# Nanobody substitutions against poly(3-hydroxybutyrate) depolymerase

The target is poly(3-hydroxybutyrate) depolymerase from Rhodocyclales.

Target sequence: MSDIVITRKHTLGLRKARAAAERVAADLQARFDLVYTWSDSNSLVFDRPGVAGQLALARHEVALTVRLGLFYRPFRAALEDEIHAYFDREFAG

Starting nanobody, numbered sequentially: QVQLVESGGGLVQAGGSLRLSCAASGNISSIKGVGWYRQTPGSQRELVATILARETLAAGNTNYVDSVKGRFTISGDNAKNTVYLQMSSLKPEDTAVYYCNLFVRGSDTGRLYAYWGQGTQVTVSS

All structures and changes in binding are computational predictions, unconfirmed by measurement.

## Variant 1: L112M

The L112M variant should bind less tightly than the parent sequence, the best design so far. Leu112 in CDR3 rests against target Phe32, Ala78 and Glu82, with backbone hydrogen bonds to Arg31 and Glu82. The variant cannot be placed reliably; flexible methionine may fit these surroundings less well than branched leucine.

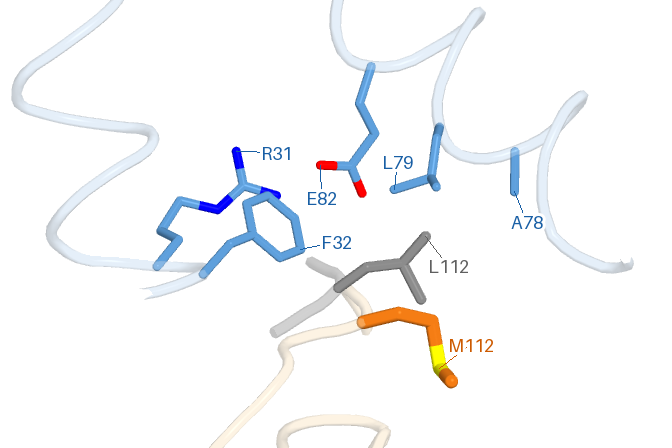
L112M overlaid on the parent pose, with the old side chain gray, the new one orange, and target Arg31, Phe32, Ala78, Leu79 and Glu82 blue. These views use one predicted model apiece and draw its polar contacts as dashes; some don't hold up in repeat predictions, and the text doesn't count them.

## Variant 2: G33Y, L112Y

Given G33Y and L112Y, the binder will likely bind far worse. Its Gly33 only grazes target Phe71 and Phe75, while its Leu112 lies against the target helices. No dependable pose emerges, and either bulky tyrosine could be crowding the interface.

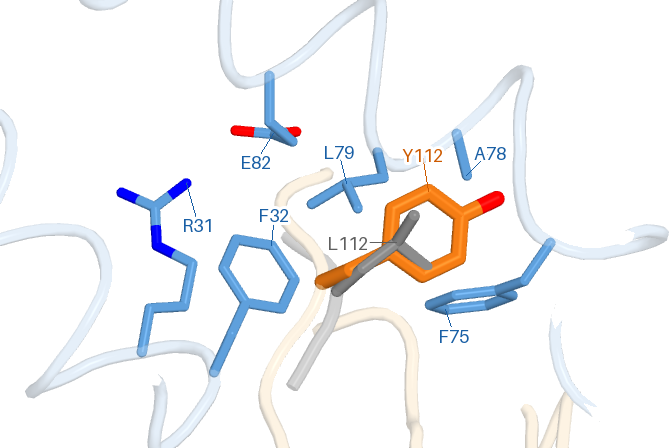
L112Y beside target Arg31, Phe32, Ala78 and Glu82.

## Variant 3: L52I

With L52I in place, the binder is predicted to outperform the parent sequence. Ile52 in CDR2 keeps leucine's contacts with target Pro74 and Phe75 and adds Phe71. Branching nearer the backbone seems to suit this aromatic surface. L52I is carried forward.

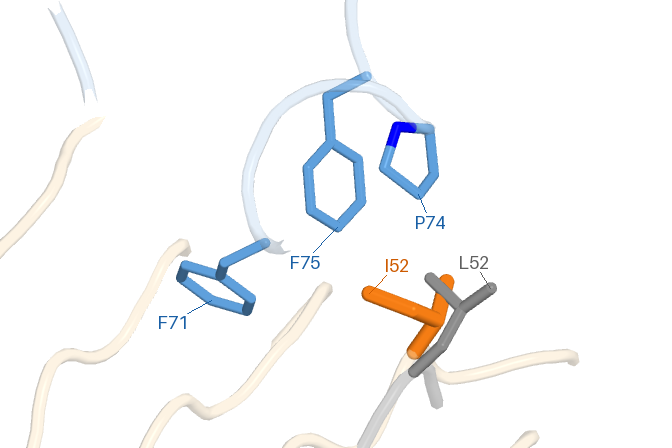
L52I beside target Phe71, Pro74 and Phe75.

## Variant 4: R111Y, Y113D

The R111Y/Y113D variant should bind far less tightly than the parent sequence. Binder Arg111 forms a salt bridge with target Asp27, although it sits near the positive Arg31 and Arg89. Binder Tyr113 leans on target Arg31. Losing the bridge or the ring could matter, but the new pose is uncertain.

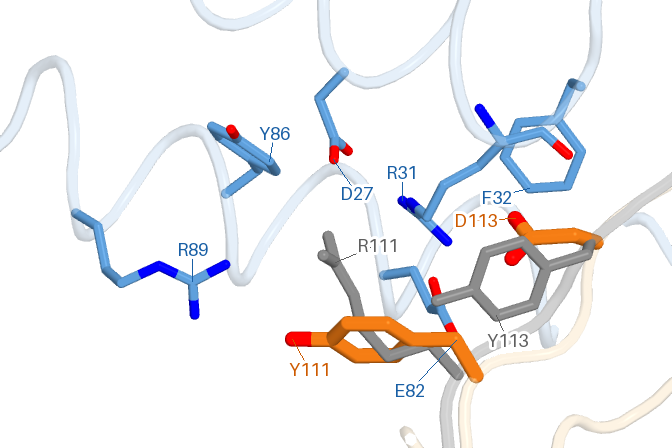
R111Y and Y113D overlaid on the parent pose near target Asp27, Arg31 and Arg89.

## Variant 5: L112M

If the binder, now carrying Ile52, is given L112M, it will likely bind much worse. Met112 preserves the backbone hydrogen bonds and still touches target Glu82, but loses Phe32 and Ala78. That missing hydrophobic packing probably accounts for the drop.

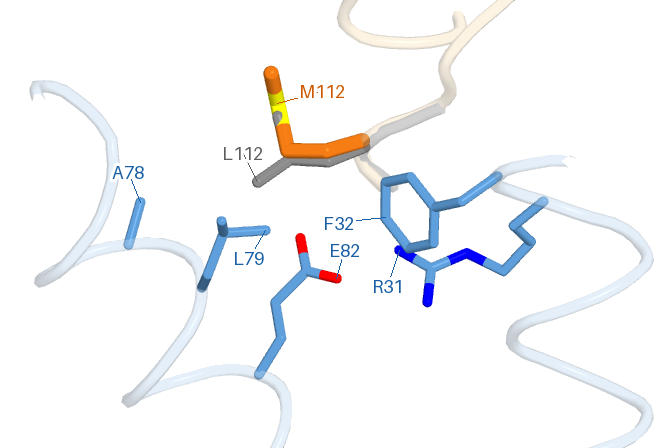
L112M beside target Arg31, Phe32, Ala78 and Glu82.

## Variant 6: K32L, F103L, R111L, L112M

With K32L, F103L, R111L and L112M, the binder is expected to outperform the parent sequence. Its Leu32 still touches target Phe75. Its Leu111 gives up the Asp27 salt bridge, escapes the nearby like charges and lies against target Arg31 and Glu82.

Binder Leu103 keeps target Phe71 and Phe75 but releases Phe32, Tyr72 and Leu79, while binder Met112 reaches Phe32, Phe75, Ala78, Leu79 and Glu82. A smaller residue at 103 may make room for methionine, though no substitution can be credited alone. All four are carried forward.

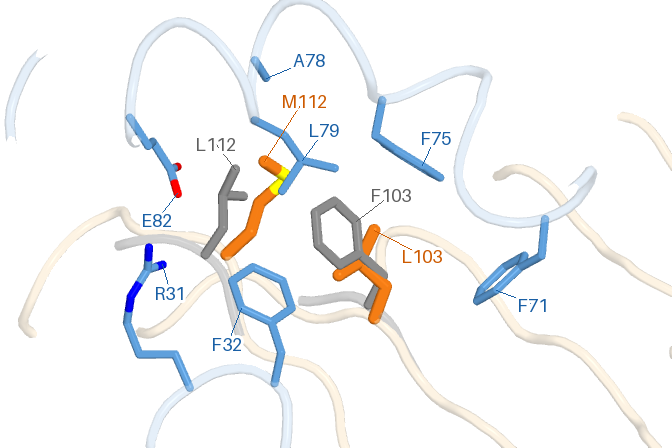
L112M and F103L among target Phe32, Phe71, Phe75 and Leu79.

## Variant 7: L103K

The L103K variant should bind much less tightly than the parent sequence. Lysine adds target Tyr72 to leucine's Phe71 and Phe75 contacts, but binder Asn101 loses its hydrogen bond to Tyr72 and binder Met112 leaves Ala78. Burying a charge among these rings is probably costly.

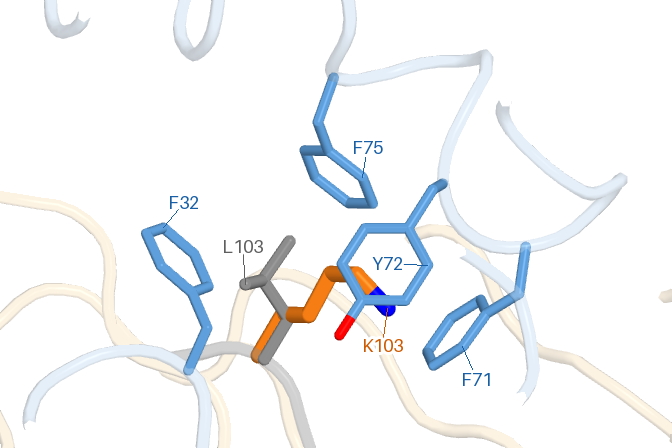
L103K beside target Phe32, Phe71, Tyr72 and Phe75.

## Variant 8: G33L

Given G33L, the binder will likely bind far worse. Gly33 in CDR1 just brushes target Phe71, and the leucine version has no trustworthy pose. The site may lack room for a side chain or need glycine's backbone freedom.

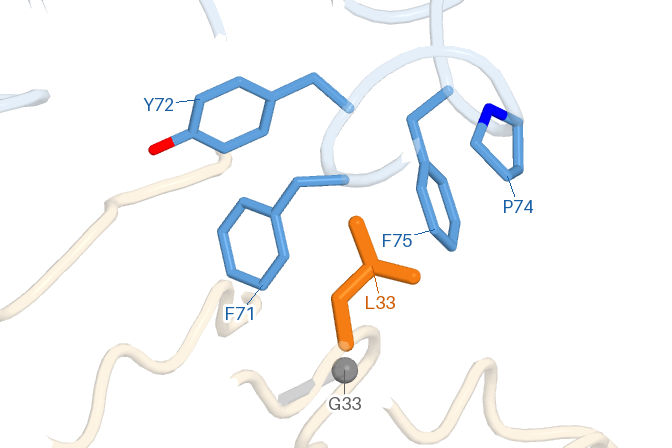
G33L beside target Phe71, Tyr72, Pro74 and Phe75.

## Variant 9: V34F, T50I, N101I, A114L

With V34F, T50I, N101I and A114L, the binder is predicted to fall far short of the parent sequence. Its Val34, Thr50 and Asn101 border target Phe71, and its Ala114 meets Arg31, Phe32 and Tyr72. Isoleucine cannot reproduce the asparagine side chain's hydrogen bonding, and the added bulk may not fit. Without a reliable pose, the cause stays open.

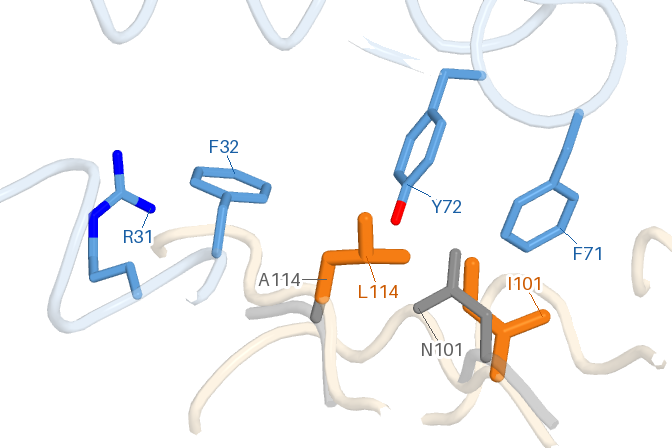
A114L and N101I overlaid on the parent pose near target Arg31, Phe32, Phe71 and Tyr72.

## Variant 10: G35L

The G35L variant should bind far less tightly than the parent sequence. Leucine presses on target Phe71, which glycine only skims, but binder Arg45, Leu47 and Asn101 lose their packing with target Pro49, Leu70 and Phe71, respectively. The side chain may prop the surfaces apart.

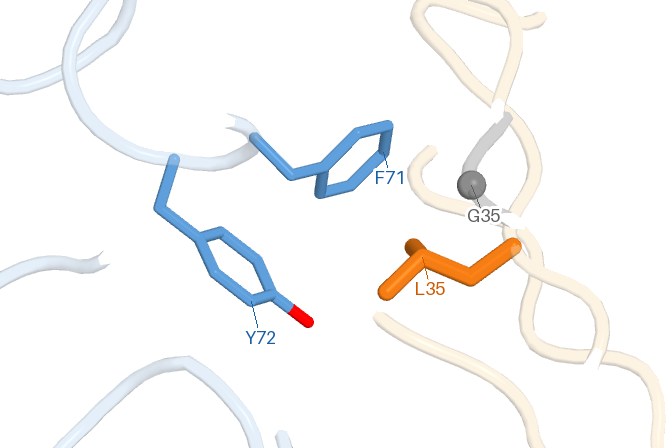
G35L beside target Phe71 and Tyr72.

## Variant 11: G33V, V34N, M112N, A114E

If given G33V, V34N, M112N and A114E, the binder will likely bind much worse. Its Gly33 and Val34 skirt target Phe71, while its Met112 and Ala114 cover hydrophobic surface around target Phe32. Polar replacements probably suit that surface poorly, and valine may not fit at 33, but the modelled pose is too uncertain to tell.

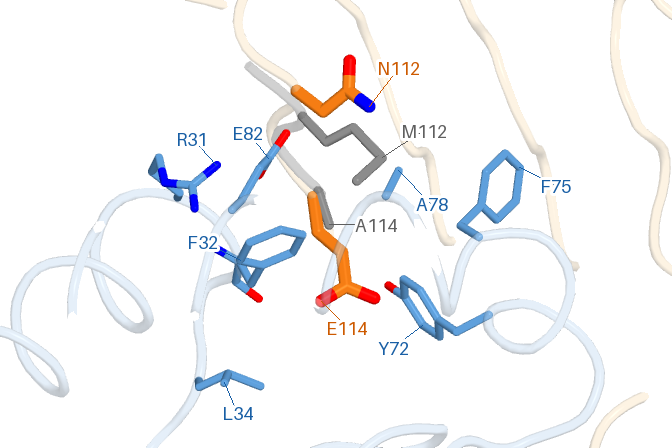
M112N and A114E overlaid on the parent pose near target Arg31, Phe32, Tyr72 and Phe75.

## Variant 12: T50R, Y113Q

With T50R and Y113Q, the binder is expected to underperform the parent sequence by a wide margin. Its Thr50 contacts target Phe71, and its Tyr113 contacts Arg31. No convincing pose is found; a long, charged residue beside Phe71 or the lost ring could be responsible.

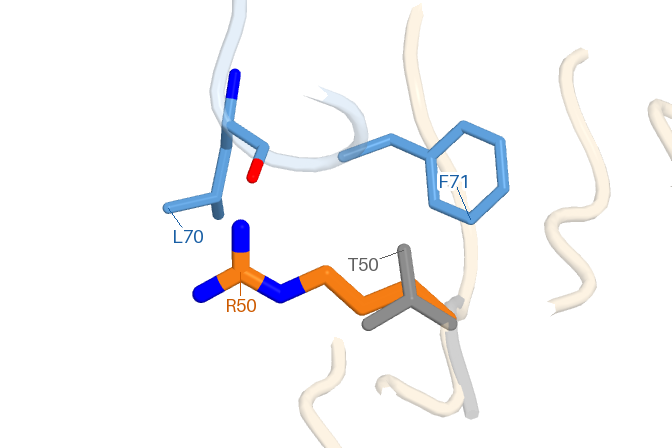
T50R overlaid on the parent pose near target Leu70 and Phe71.

## Variant 13: T56G, V104E

The T56G/V104E variant should bind more tightly than the parent sequence. Neither position contacts the target consistently, before or after. Binder Leu103 gains target Tyr72 and binder Trp116 gains Asp33, while the binder's Ile52, Asn101 and Ala114 shed some packing. These shifts do not clearly explain the gain. Both substitutions are carried forward.

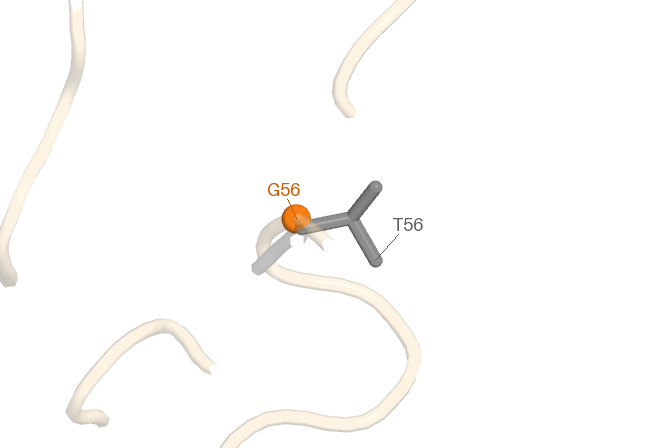
T56G, with no target residue near enough to draw.

## Variant 14: L103F

Given L103F, the binder will likely bind far worse. Restoring phenylalanine adds target Phe32 to the contacts with Phe71, Tyr72 and Phe75, but binder Met112 loses Phe75. This suggests that positions 103 and 112 compete for space.

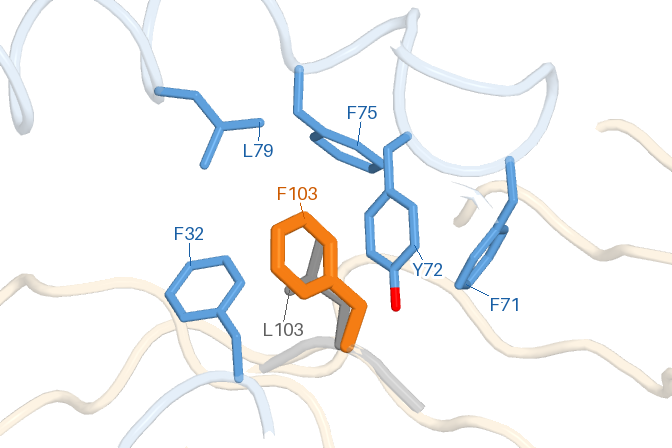
L103F beside target Phe32, Phe71, Tyr72 and Phe75.

## Variant 15: G33L, I51L, R105N, Y113H

With G33L, I51L, R105N and Y113H, the binder is predicted to fall far below the parent sequence. Its Gly33 and Ile51 graze target Phe71, its Arg105 grazes Ala78 and Glu82, and its Tyr113 lies on Arg31. The new pose is unresolved. G33L, already unfavorable alone, may be enough to explain the result.

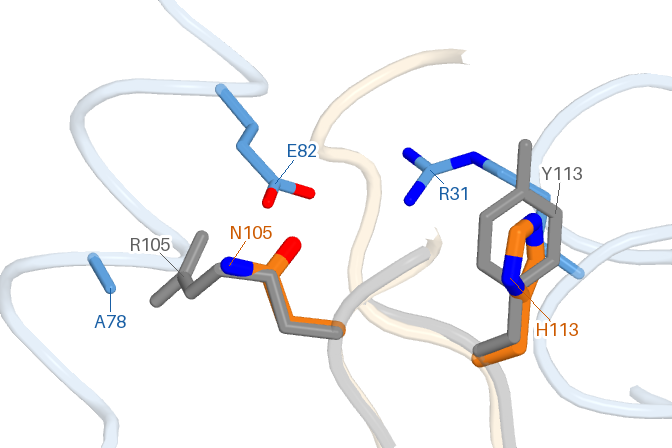
R105N and Y113H overlaid on the parent pose near target Arg31, Ala78 and Glu82.

## Variant 16: L103Y

The L103Y variant should bind much less tightly than the parent sequence. Binder Leu103 nestles among target Phe71, Tyr72 and Phe75, whereas tyrosine yields no dependable pose. Its ring may crowd binder Met112, and its hydroxyl would need a polar partner.

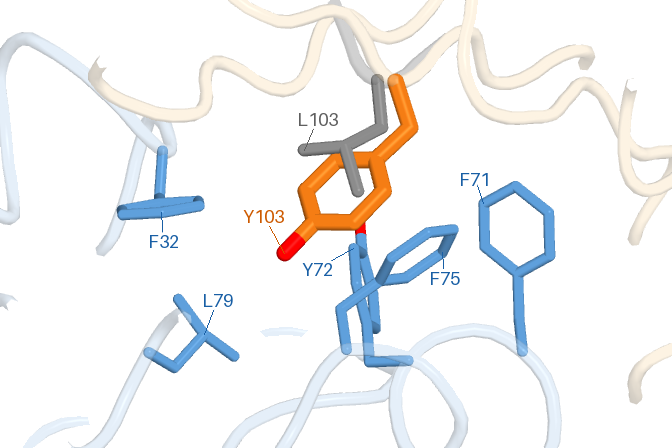
L103Y beside target Phe32, Phe71, Tyr72 and Phe75.

## Variant 17: I52Q, G106L, L111Y, M112L

If given I52Q, G106L, L111Y and M112L, the binder will likely bind far worse. Its positions 52, 111 and 112 lose packing with target Phe71, Arg31 and Phe75, respectively, although 52 gains Pro74 and 112 gains Glu82. Position 106 makes no lasting contact either way. Poorer coverage of the aromatic rings is a plausible cause.

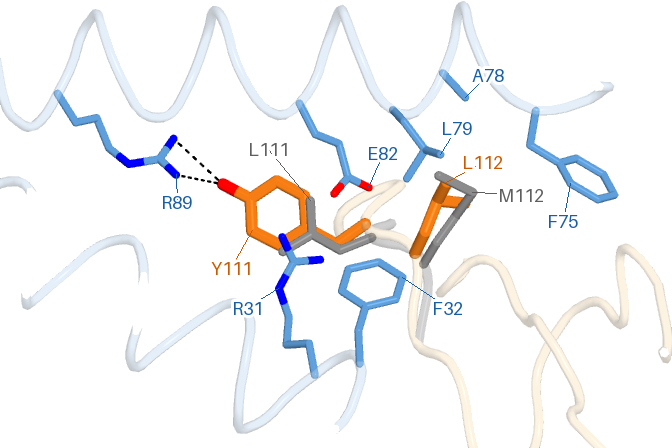
M112L and L111Y beside target Arg31, Phe32, Phe75 and Glu82.

## Variant 18: G35S

With G35S in place, the binder is expected to do much worse than the parent sequence. Serine engages target Phe71 more than glycine does, while binder Leu47 loses that ring. Despite new contacts elsewhere with target Leu70 and Pro74, even a small side chain seems to disturb how Phe71 sits.

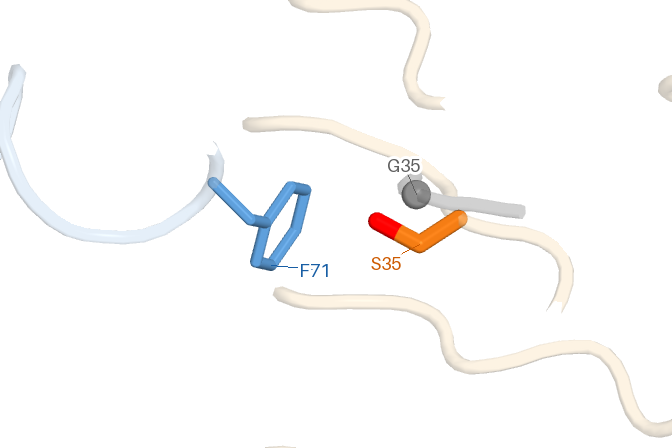
G35S beside target Phe71.

## Variant 19: G110L

The G110L variant should bind far less tightly than the parent sequence. Gly110 in CDR3 lightly touches target Glu82, and the variant cannot be positioned with confidence. Glycine may allow the loop shape that presents binder Leu111 and Met112.

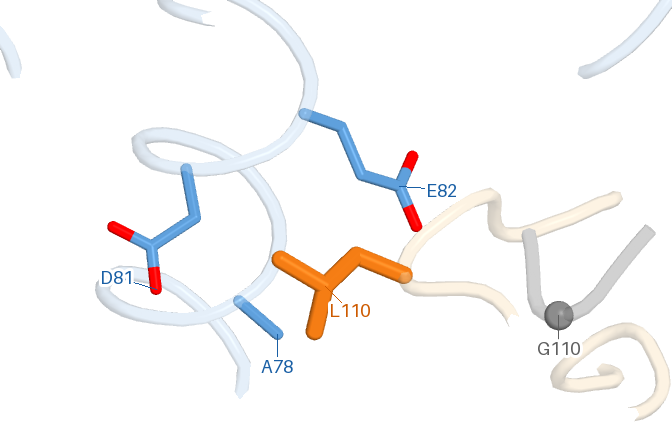
G110L overlaid on the parent pose near target Ala78, Asp81 and Glu82.

## Final design

The best design is variant 13, which carries K32L, L52I, T56G, F103L, V104E, R111L and L112M. It is predicted to bind far better than the starting nanobody, with a confidently modelled interface.

Final sequence: QVQLVESGGGLVQAGGSLRLSCAASGNISSILGVGWYRQTPGSQRELVATIIAREGLAAGNTNYVDSVKGRFTISGDNAKNTVYLQMSSLKPEDTAVYYCNLLERGSDTGLMYAYWGQGTQVTVSS

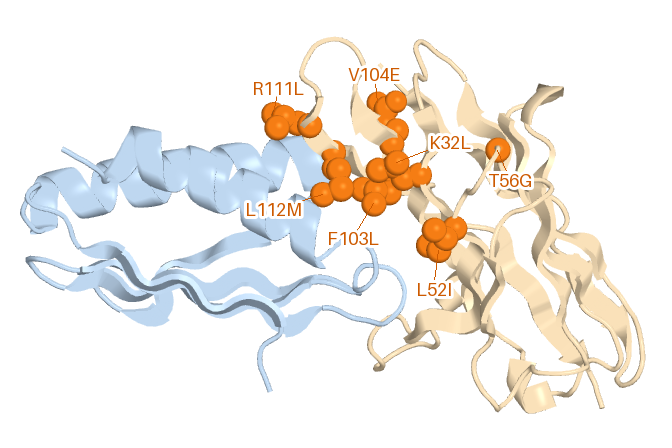
The final complex, with the target pale blue, the binder pale orange and the substituted side chains as orange spheres.

## What the predictions favor

The predictions favor closely fitted, mostly aliphatic side chains over target Phe71 and Phe75, supplied by binder Leu32, Leu47, Thr50, Ile52 and Leu103. Binder Met112 extends this cover to target Phe32, Ala78 and Leu79, but is favored only in designs with Leu103, so these positions are best chosen together.

The favored designs keep hydrogen bonds from binder Asn101 to target Tyr72, from the backbone at 112 to target Arg31 and Glu82, and from the backbone at 114 to Arg31. Uncharged binder Leu111 and Tyr113 rest on target Arg31, while framework Tyr37, Arg45 and Trp116 meet target Pro49.

The predictions argue against replacing binder Gly33, Gly35 or Gly110, and against lysine or an aromatic ring at 103 alongside Met112. A new contact at one position can accompany a large predicted loss when neighboring packing is disturbed.